The site on this ketosteroid isomerase-related protein from Bradyrhizobium posed a problem of mixed chemistry. Leucine, isoleucine and aromatic side chains, drawn from helix, strand and loop, lay among arginines, lysines and aspartates. A binder had to cover the greasy surface without burying those charges unpaired. The starting point was a 114-residue nanobody. All structures and outcomes below were computed, and none was measured.

Target sequence: MPSHVDLAKLFLNILGSGNLSSLKDIFSEDIRIEYPGLRAVTGSGKVVLLLKRIFSQFETLRFEALDFIQDGEKLCVTWKNDGRLKTGDAFRNEGATVLHIKNGAIDYVSDYFKYDRKDTQP

Starting nanobody: QVQLVESGGGLVQAGGSLRLSCAASGSSSRFLAEGWYRQAPGKQRELVAAIGIFGNIEYADSVKGRFTLSRDNAKNTVYLQMNSLKPEDTAVYYCNVDDLTEYWGQGTQVTVSS

The predicted pose of the binder on its target:
Amino acid sequence: MPSHVDLAKLFLNILGSGNLSSLKDIFSEDIRIEYPGLRAVTGSGKVVLLLKRIFSQFETLRFEALDFIQDGEKLCVTWKNDGRLKTGDAFRNEGATVLHIKNGAIDYVSDYFKYDRKDTQP
Amino acid sequence: QVQLVESGGGLVQAGGSLRLSCAASGSSSRFLAEGWYRQAPGKQRELVAAIGIFGNIEYADSVKGRFTLSRDNAKNTVYLQMNSLKPEDTAVYYCNVDDLTEYWGQGTQVTVSS
């Protein structure tokens, strides 16, 4: 069985791969995601659809996993990424992802971004 | 259940300006994409401008440099500033948001006279 760390790395690699359909193989049926700024979404089909719509905006994207903090079923992975949006703009972010992993499947994802986006200022 | 309230349309002479507003209610969160489409009589609806979750903005080629899309997150409102208007900009403008379900405003008429 892959470790929780292996599963987190696989998750991040899939997000950067442009082929997100394989996420259904590592998600529980009732997975819940809390993506920054968006309503929470529940259900593997809906979560995969959401992530496809988010990450299809990139021409290229690569994640580098940094630190892993694990306690039981919960894992926090910190990361940085870089890439290029399909608009041509360079993109960089840093953050943390909290995962809950049960029975070899991810059943919860919550992302936290290190930096504010310019278009989100009140 | 998301509801969109559009305002700011009207009649303006060529070269003039208008500012469209679209306030979203029924949700406090942001959307995957938000923006404006337009439809002139006898034509298909076309994208005018849209902003994605990462702040990336896409404009139709015909409006680049003249139109500016912006968002006020505190008011959950998107704006379309339309400068240097031309008669070919005449259309019904529709607010659109994407939240895995697309929501559309009722449309607001923009008429640019020569």

Numbering ran sequentially along each chain, not by an antibody scheme. Every mutation was in the binder, and a script built each mutant from the current lead, the best design up to that point.

As a variant of the starting design, G55V with D99N was predicted to be a weaker binder. In CDR2, G55 had only grazed target D119, whereas valine lay against target K118, D119 and T120. In CDR3, the neutral N99 lost the salt bridge that D99 had made to target R39. Losing either the charge or glycine's backbone freedom could have been responsible, and neither mutation was kept.

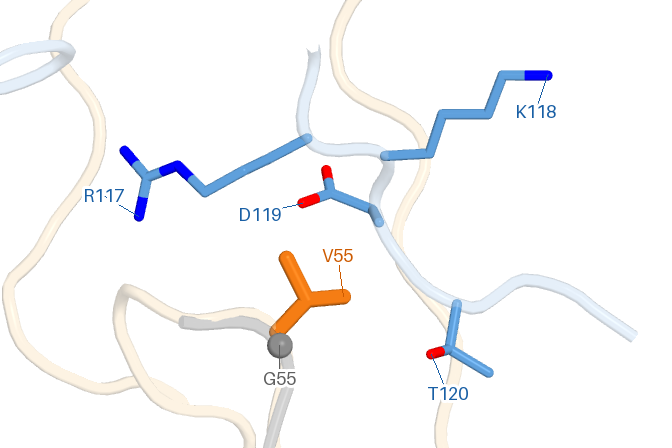
G55V beside target K118, D119 and T120, with the old side chain gray, the new one orange and target residues blue. Each close-up shows one of several predicted models, with close polar atoms joined by dashes; the text goes by what most predictions agree on, which may be fewer bonds.

Together, S29Y, I53L and L100F sharply decreased predicted affinity. In the starting design, S29 of CDR1 had rested on target L38 and R39, I53 of CDR2 on target Y35 and L38, and L100 of CDR3 on target V41, L49, L50 and R53. The mutant could not be placed reliably, leaving no new contacts to explain the loss. The starting design remained the current lead.

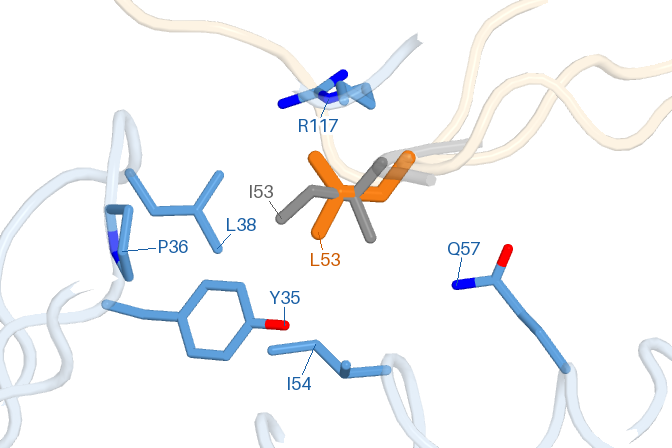
I53L among target Y35, L38, I54 and Q57.

S29Y with N56Q was evaluated next, and the prediction was favorable. Tyrosine lay on target L38 and R39 as serine had, presumably offering them a broader surface. In CDR2, the longer Q56 kept the hydrogen bond to target Q57 and leaned on target T87 instead of L85. The gain, assignable to neither mutation alone, came even though binder R30 and R71 lost their salt bridges to target D119 and binder I53 left target Y35. This mutant became the current lead.

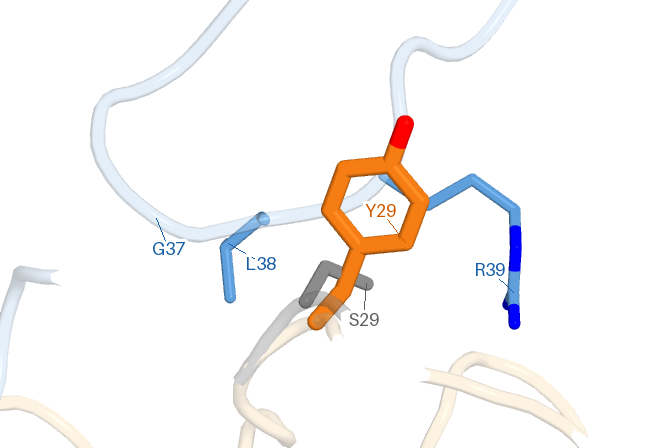
S29Y beside target G37, L38 and R39.

Predicted affinity for the mutant carrying I53L and L100F fell steeply. Binder L53 retained isoleucine's contact with target I54, reached target L38 and formed a backbone hydrogen bond with target Q57. Binder F100 covered target L49, L50 and R53 as leucine had, adding a backbone hydrogen bond with that arginine. These contacts did not explain the drop, and the pair was set aside.

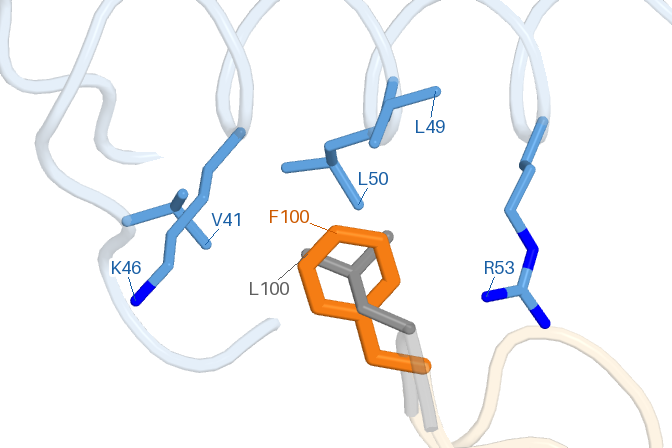
L100F among target V41, K46, L49, L50 and R53.

F54R with T101V was compared with the current lead, and its modelled binding was judged far worse. In CDR2, F54 had nestled among target I54, Q57, F58 and F91. In a shifted pose, the arginine instead hydrogen-bonded to target Y35, paired with target D111 and lay against target I54, F55 and F113. Binder position 101 made no lasting contact in either form. The new polar bonds probably could not repay the loss of a ring well suited to its nonpolar surroundings, and the mutant was dropped.

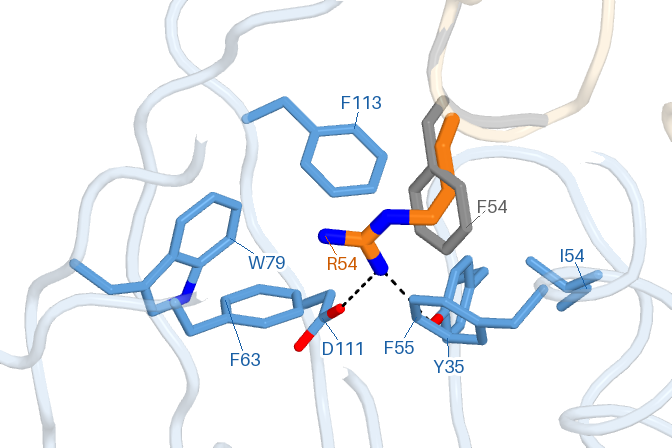
F54R near target Y35, I54, F55, D111 and F113, with the old binder laid onto the new pose.

The computed effect of Y29F with D98R was reduced target engagement, so the current lead stood. Binder F29 still lay on target L38 and R39, but the charge reversal in CDR3 removed D98's salt bridge to target R53 and left R98 without a steady partner. Binder D99 also lost its bridge to target R39. Placing a positive charge near a target arginine seemed the likelier cause.

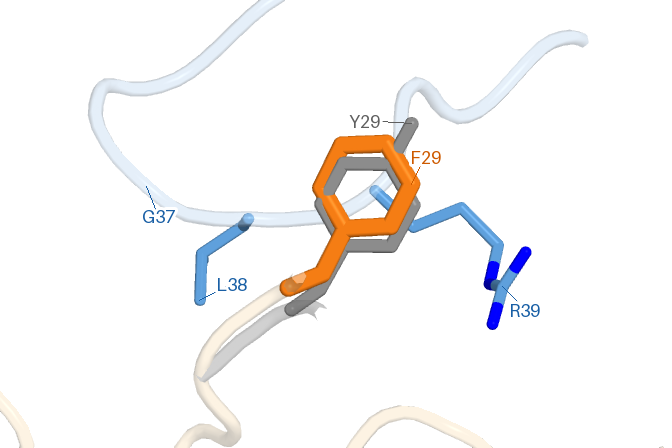
Y29F beside target G37, L38 and R39.

The mutant combining L32W and G55L was predicted to be a much weaker binder and was discarded. In CDR1, L32 had fitted against target L50, R53 and I54, while binder G55 had no regular contact. No dependable bound arrangement emerged. Both mutations added considerable bulk, so crowding was plausible at either position.

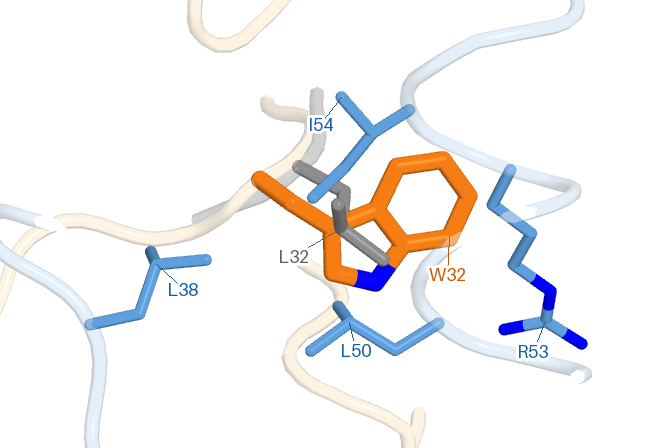
L32W among target L38, L50, R53 and I54.

Introducing Y29Q, R30N and D98Q lowered the expected affinity. Binder Q29 merely brushed target R39, giving up the ring's packing, and N30 lost the main-chain hydrogen bond between R30 and target G37. Binder Q98 reached target R53 with a hydrogen bond in place of the salt bridge. New backbone hydrogen bonds between binder I53 and target Q57 and R117 apparently did not compensate, and the current lead was retained.

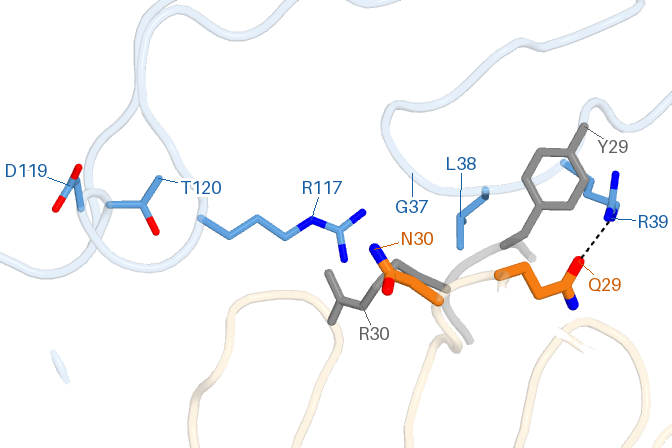
R30N and Y29Q near target G37, L38, R39 and R117.

For F31A with L32I, the computed call was neutral. Binder position 31 only skimmed target L38 with or without its ring, suggesting that it contributed little directly. Binder I32 stayed on target L50 and R53, lost target I54 and gained a backbone hydrogen bond with target Q57. Nearby, binder I53 traded target I54 for Y35. Gains and losses may have cancelled, and the current lead was unchanged.

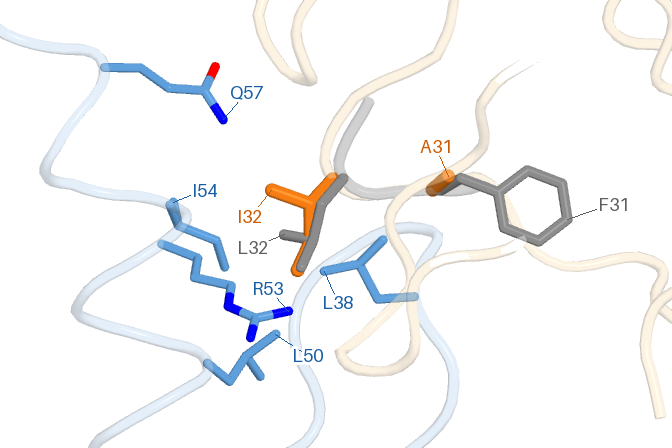
L32I and F31A near target L38, L50, R53, I54 and Q57.

With G26Q, Y29W and R30I, predicted affinity went down. Binder position 26 had no stable contact before or after, and W29 occupied tyrosine's place on target L38 and R39. Binder I30 preserved the main-chain bond to target G37 while adding packing against that glycine and target L38 and R117. The contacts offered no clear reason for the decline, and none of these mutations was carried forward.

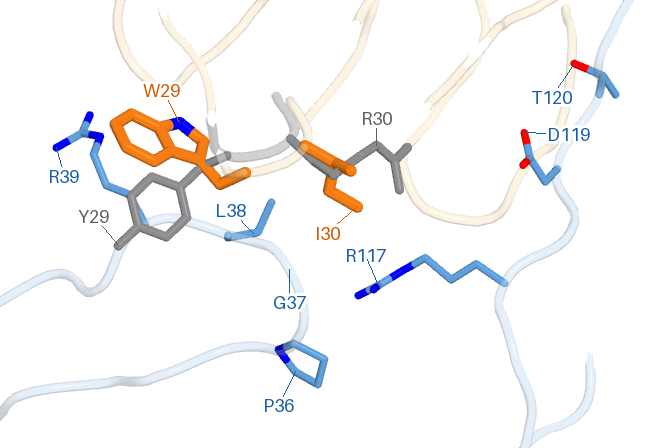
R30I and Y29W near target G37, L38, R39 and R117.

I53L with D99Q was set against the current lead, and its predicted binding was judged better. Binder L53 held on to target I54 and added target L38 and a backbone hydrogen bond with target Q57. Binder L32 gained a similar bond to that glutamine, and binder Q56 reached target L85. Leucine branches farther from the backbone than isoleucine, which may have let the loop settle differently in this combination. Binder Q99 barely reached target R39, so the former salt bridge was evidently dispensable here. Both mutations entered the current lead.

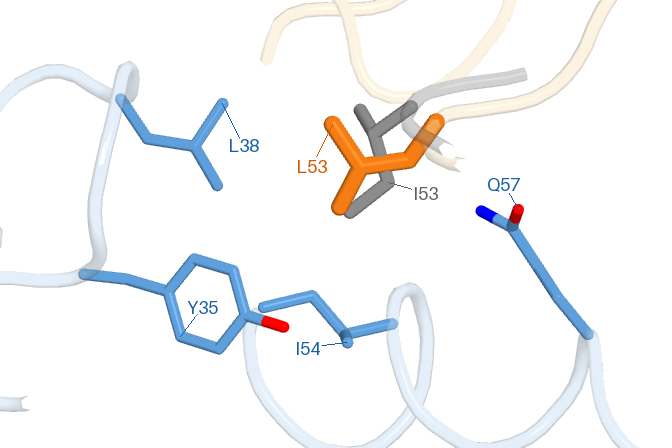
I53L among target Y35, L38, I54 and Q57.

Modelled target engagement with E58K and L100F was greatly reduced relative to that new lead. In CDR2, E58 had made no consistent contact, while binder L100 had rested on target L49 and L50. The prediction yielded no trustworthy complex, so the cause could not be traced, and the mutant was not kept.

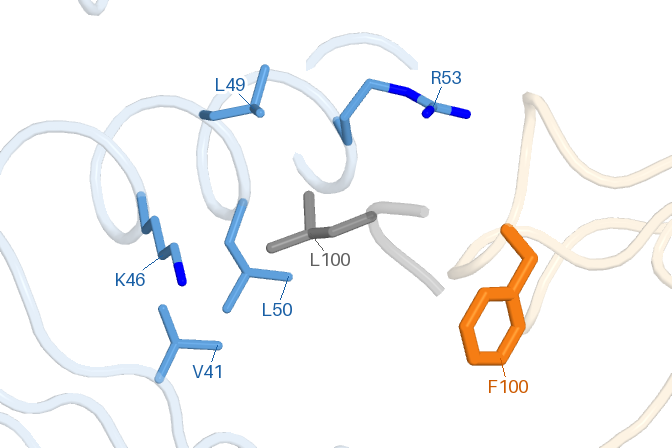
L100F near target V41, K46, L49, L50 and R53, with the mutant laid onto the earlier design's pose.

As a variant of the current lead, the S28I, L53G and L100I mutant was expected to bind far more weakly. Its position on the target was unresolved. Glycine removed the side chain that had met target L38 and I54, and isoleucine reshaped the one on target L49 and L50, while binder S28 had scarcely touched target P122. Lost hydrophobic packing was a reasonable guess, and the current lead stayed.

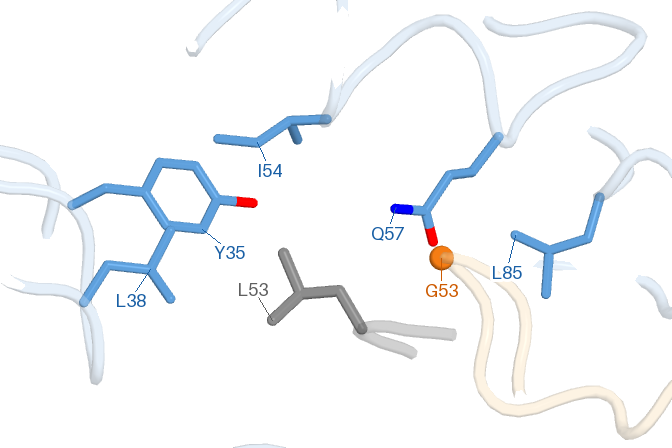
L53G near target Y35, L38, I54 and Q57, with the mutant laid onto the earlier design's pose.

The combination of E58K, L100F and T101P increased predicted affinity. Where leucine had covered target L49 and L50, the F100 ring also spanned target V41, K46 and R53, plausibly using the nonpolar stems of the charged residues. Binder K58 just brushed target T87, and binder L53 moved from target L38 to Y35. Like the threonine before it, P101 had no persistent contact, yet it alone distinguished this mutant from the much poorer E58K and L100F pair. Proline restricts the backbone and may have held CDR3 in a shape that presented the ring well. All three mutations joined the current lead.

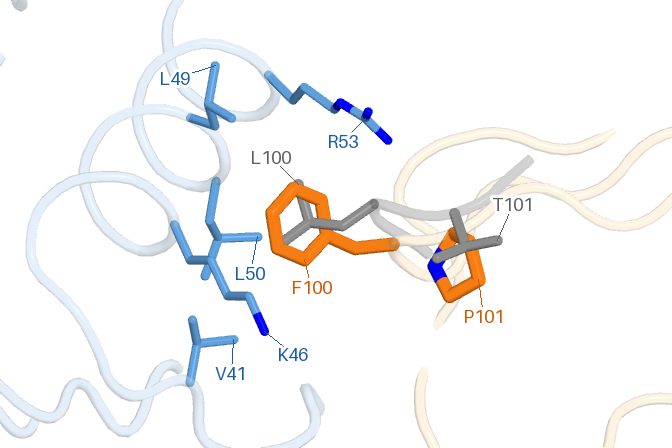
L100F and T101P near target V41, K46, L49, L50 and R53.

S28T with Y29F was assessed, and the predicted effect on binding was neutral. Neither residue at binder position 28 engaged the target steadily, and F29 lay on target L38 and R39 just as tyrosine had. The hydroxyl therefore seemed unnecessary, which also pointed toward D98R as the cause of the earlier loss involving Y29F. The current lead kept S28 and Y29.

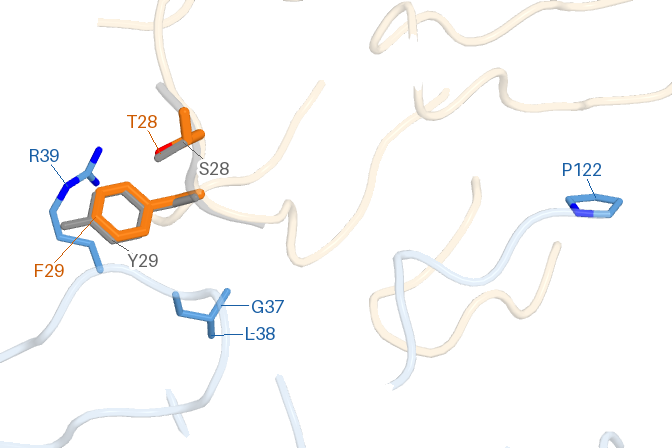
Y29F and S28T near target G37, L38, R39 and P122.

Computed affinity for G55R with Q56M dropped sharply. Arginine pressed against target D119 and T120, where glycine had hardly made contact, but formed no salt bridge. Methionine stayed on target T87 but, lacking an amide, lost the hydrogen bond to target Q57, along with the packing on target L85. Binder L32 lost its backbone bond to target Q57 too. Either the missing bonds or the bulk at position 55 could have mattered, and both mutations were rejected.

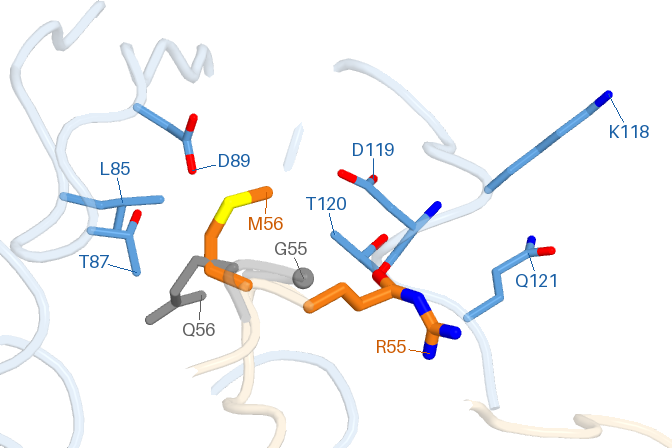
Q56M and G55R near target L85, T87, D119 and T120.

The R30S, F31Q and L53T mutant was weighed against the current lead, and its modelled binding was far worse. Binder R30 had packed against target G37 and bonded to its main chain, L53 had lain on target Y35 and I54, and F31 had made no steady contact. No convincing pose was found. A small polar threonine might have suited leucine's nonpolar neighbors poorly, though its effect could not be separated from the others. The current lead was left as it was.

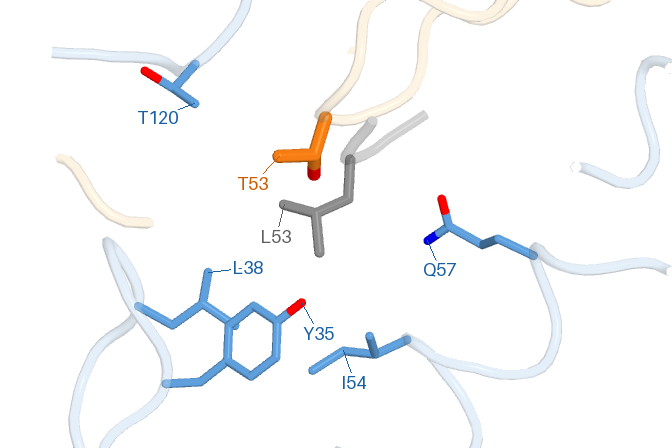
L53T near target Y35, L38, I54 and Q57, with the mutant laid onto the earlier design's pose.

S28V with Y29A left predicted target engagement below that of the current lead and was not adopted. Like serine, V28 found no lasting partner. Binder A29 only grazed target G37 and R39, whereas tyrosine had covered target L38 and R39. Removal of the ring was the simplest explanation.

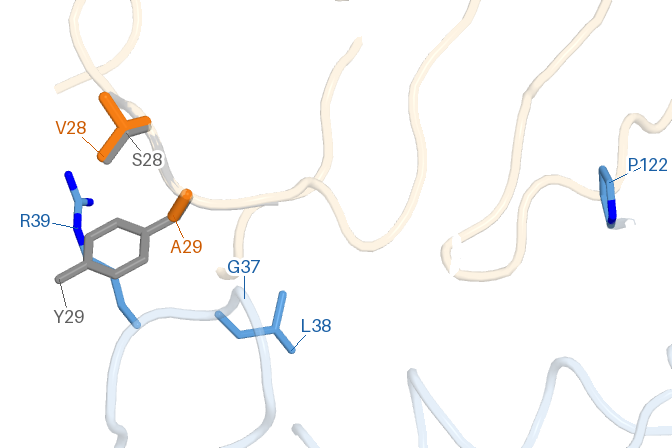
Y29A and S28V near target G37, L38, R39 and P122.

The mutant bearing F54S, Q56V and F100Q was predicted to be a far weaker binder. Polar side chains replaced the F54 ring, which had sat among target I54, Q57, F58, L85 and F91, and the F100 ring on the patch around target L49 and L50. Valine also removed the amide that had bonded to target Q57. The mutant had no reliable placement and was dropped, and any of these losses could have contributed.

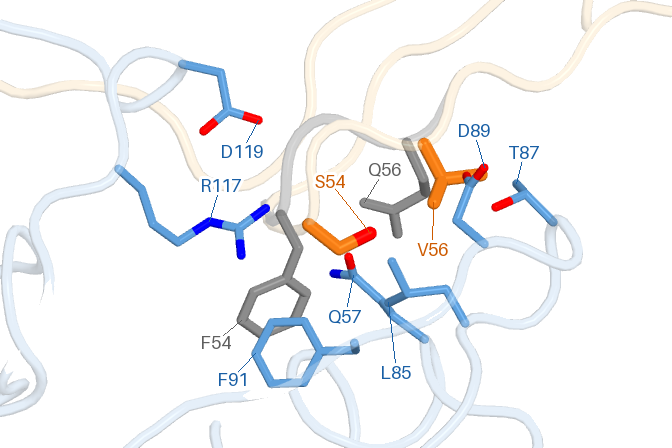
F54S and Q56V near target Q57, L85, T87 and F91, with the mutant laid onto the earlier design's pose.

The best design overall carried S29Y, I53L, N56Q, E58K, D99Q, L100F and T101P. It was predicted to bind far better than the starting nanobody, and its interface was modelled with confidence.

Final sequence: QVQLVESGGGLVQAGGSLRLSCAASGSSYRFLAEGWYRQAPGKQRELVAAIGLFGQIKYADSVKGRFTLSRDNAKNTVYLQMNSLKPEDTAVYYCNVDQFPEYWGQGTQVTVSS

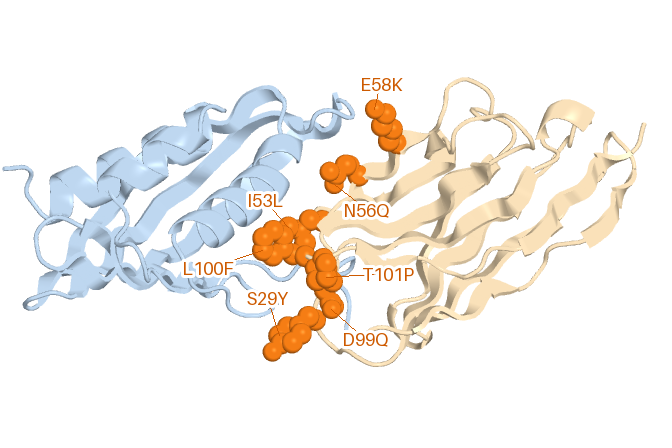
The whole final complex, with the target pale blue, the binder pale orange and the side chains that differ from the start as orange spheres.

The predictions favored a binder with hydrophobic side chains from every CDR, although mutations always came in groups and most individual preferences remained inferences. Binder position 29 suited tyrosine or phenylalanine over target L38 and R39. Medium aliphatic side chains at binder positions 32 and 53 covered the surface around target L50 and I54, while binder F54 met target F58, L85 and F91. Phenylalanine at binder position 100 spread across the patch around target L49 and L50, but was favored only with proline at 101.

Around that core, the favored design kept binder R30 bonded through its main chain to target G37, an amide at binder position 56 for target Q57, and an acid at 98 for target R53. Framework N73 bonded to the backbone of target K118 and T120, and a neutral glutamine at binder position 99 sufficed to hydrogen-bond with target R39. The predictions disfavored mutants that replaced binder G55, put tryptophan at 32, removed the ring at 29 or the acid at 98, or placed small or polar residues at 53, 54 or 100. Extra contact was not enough by itself to raise predicted affinity, and the value of a side chain appeared to depend on the loop that held it.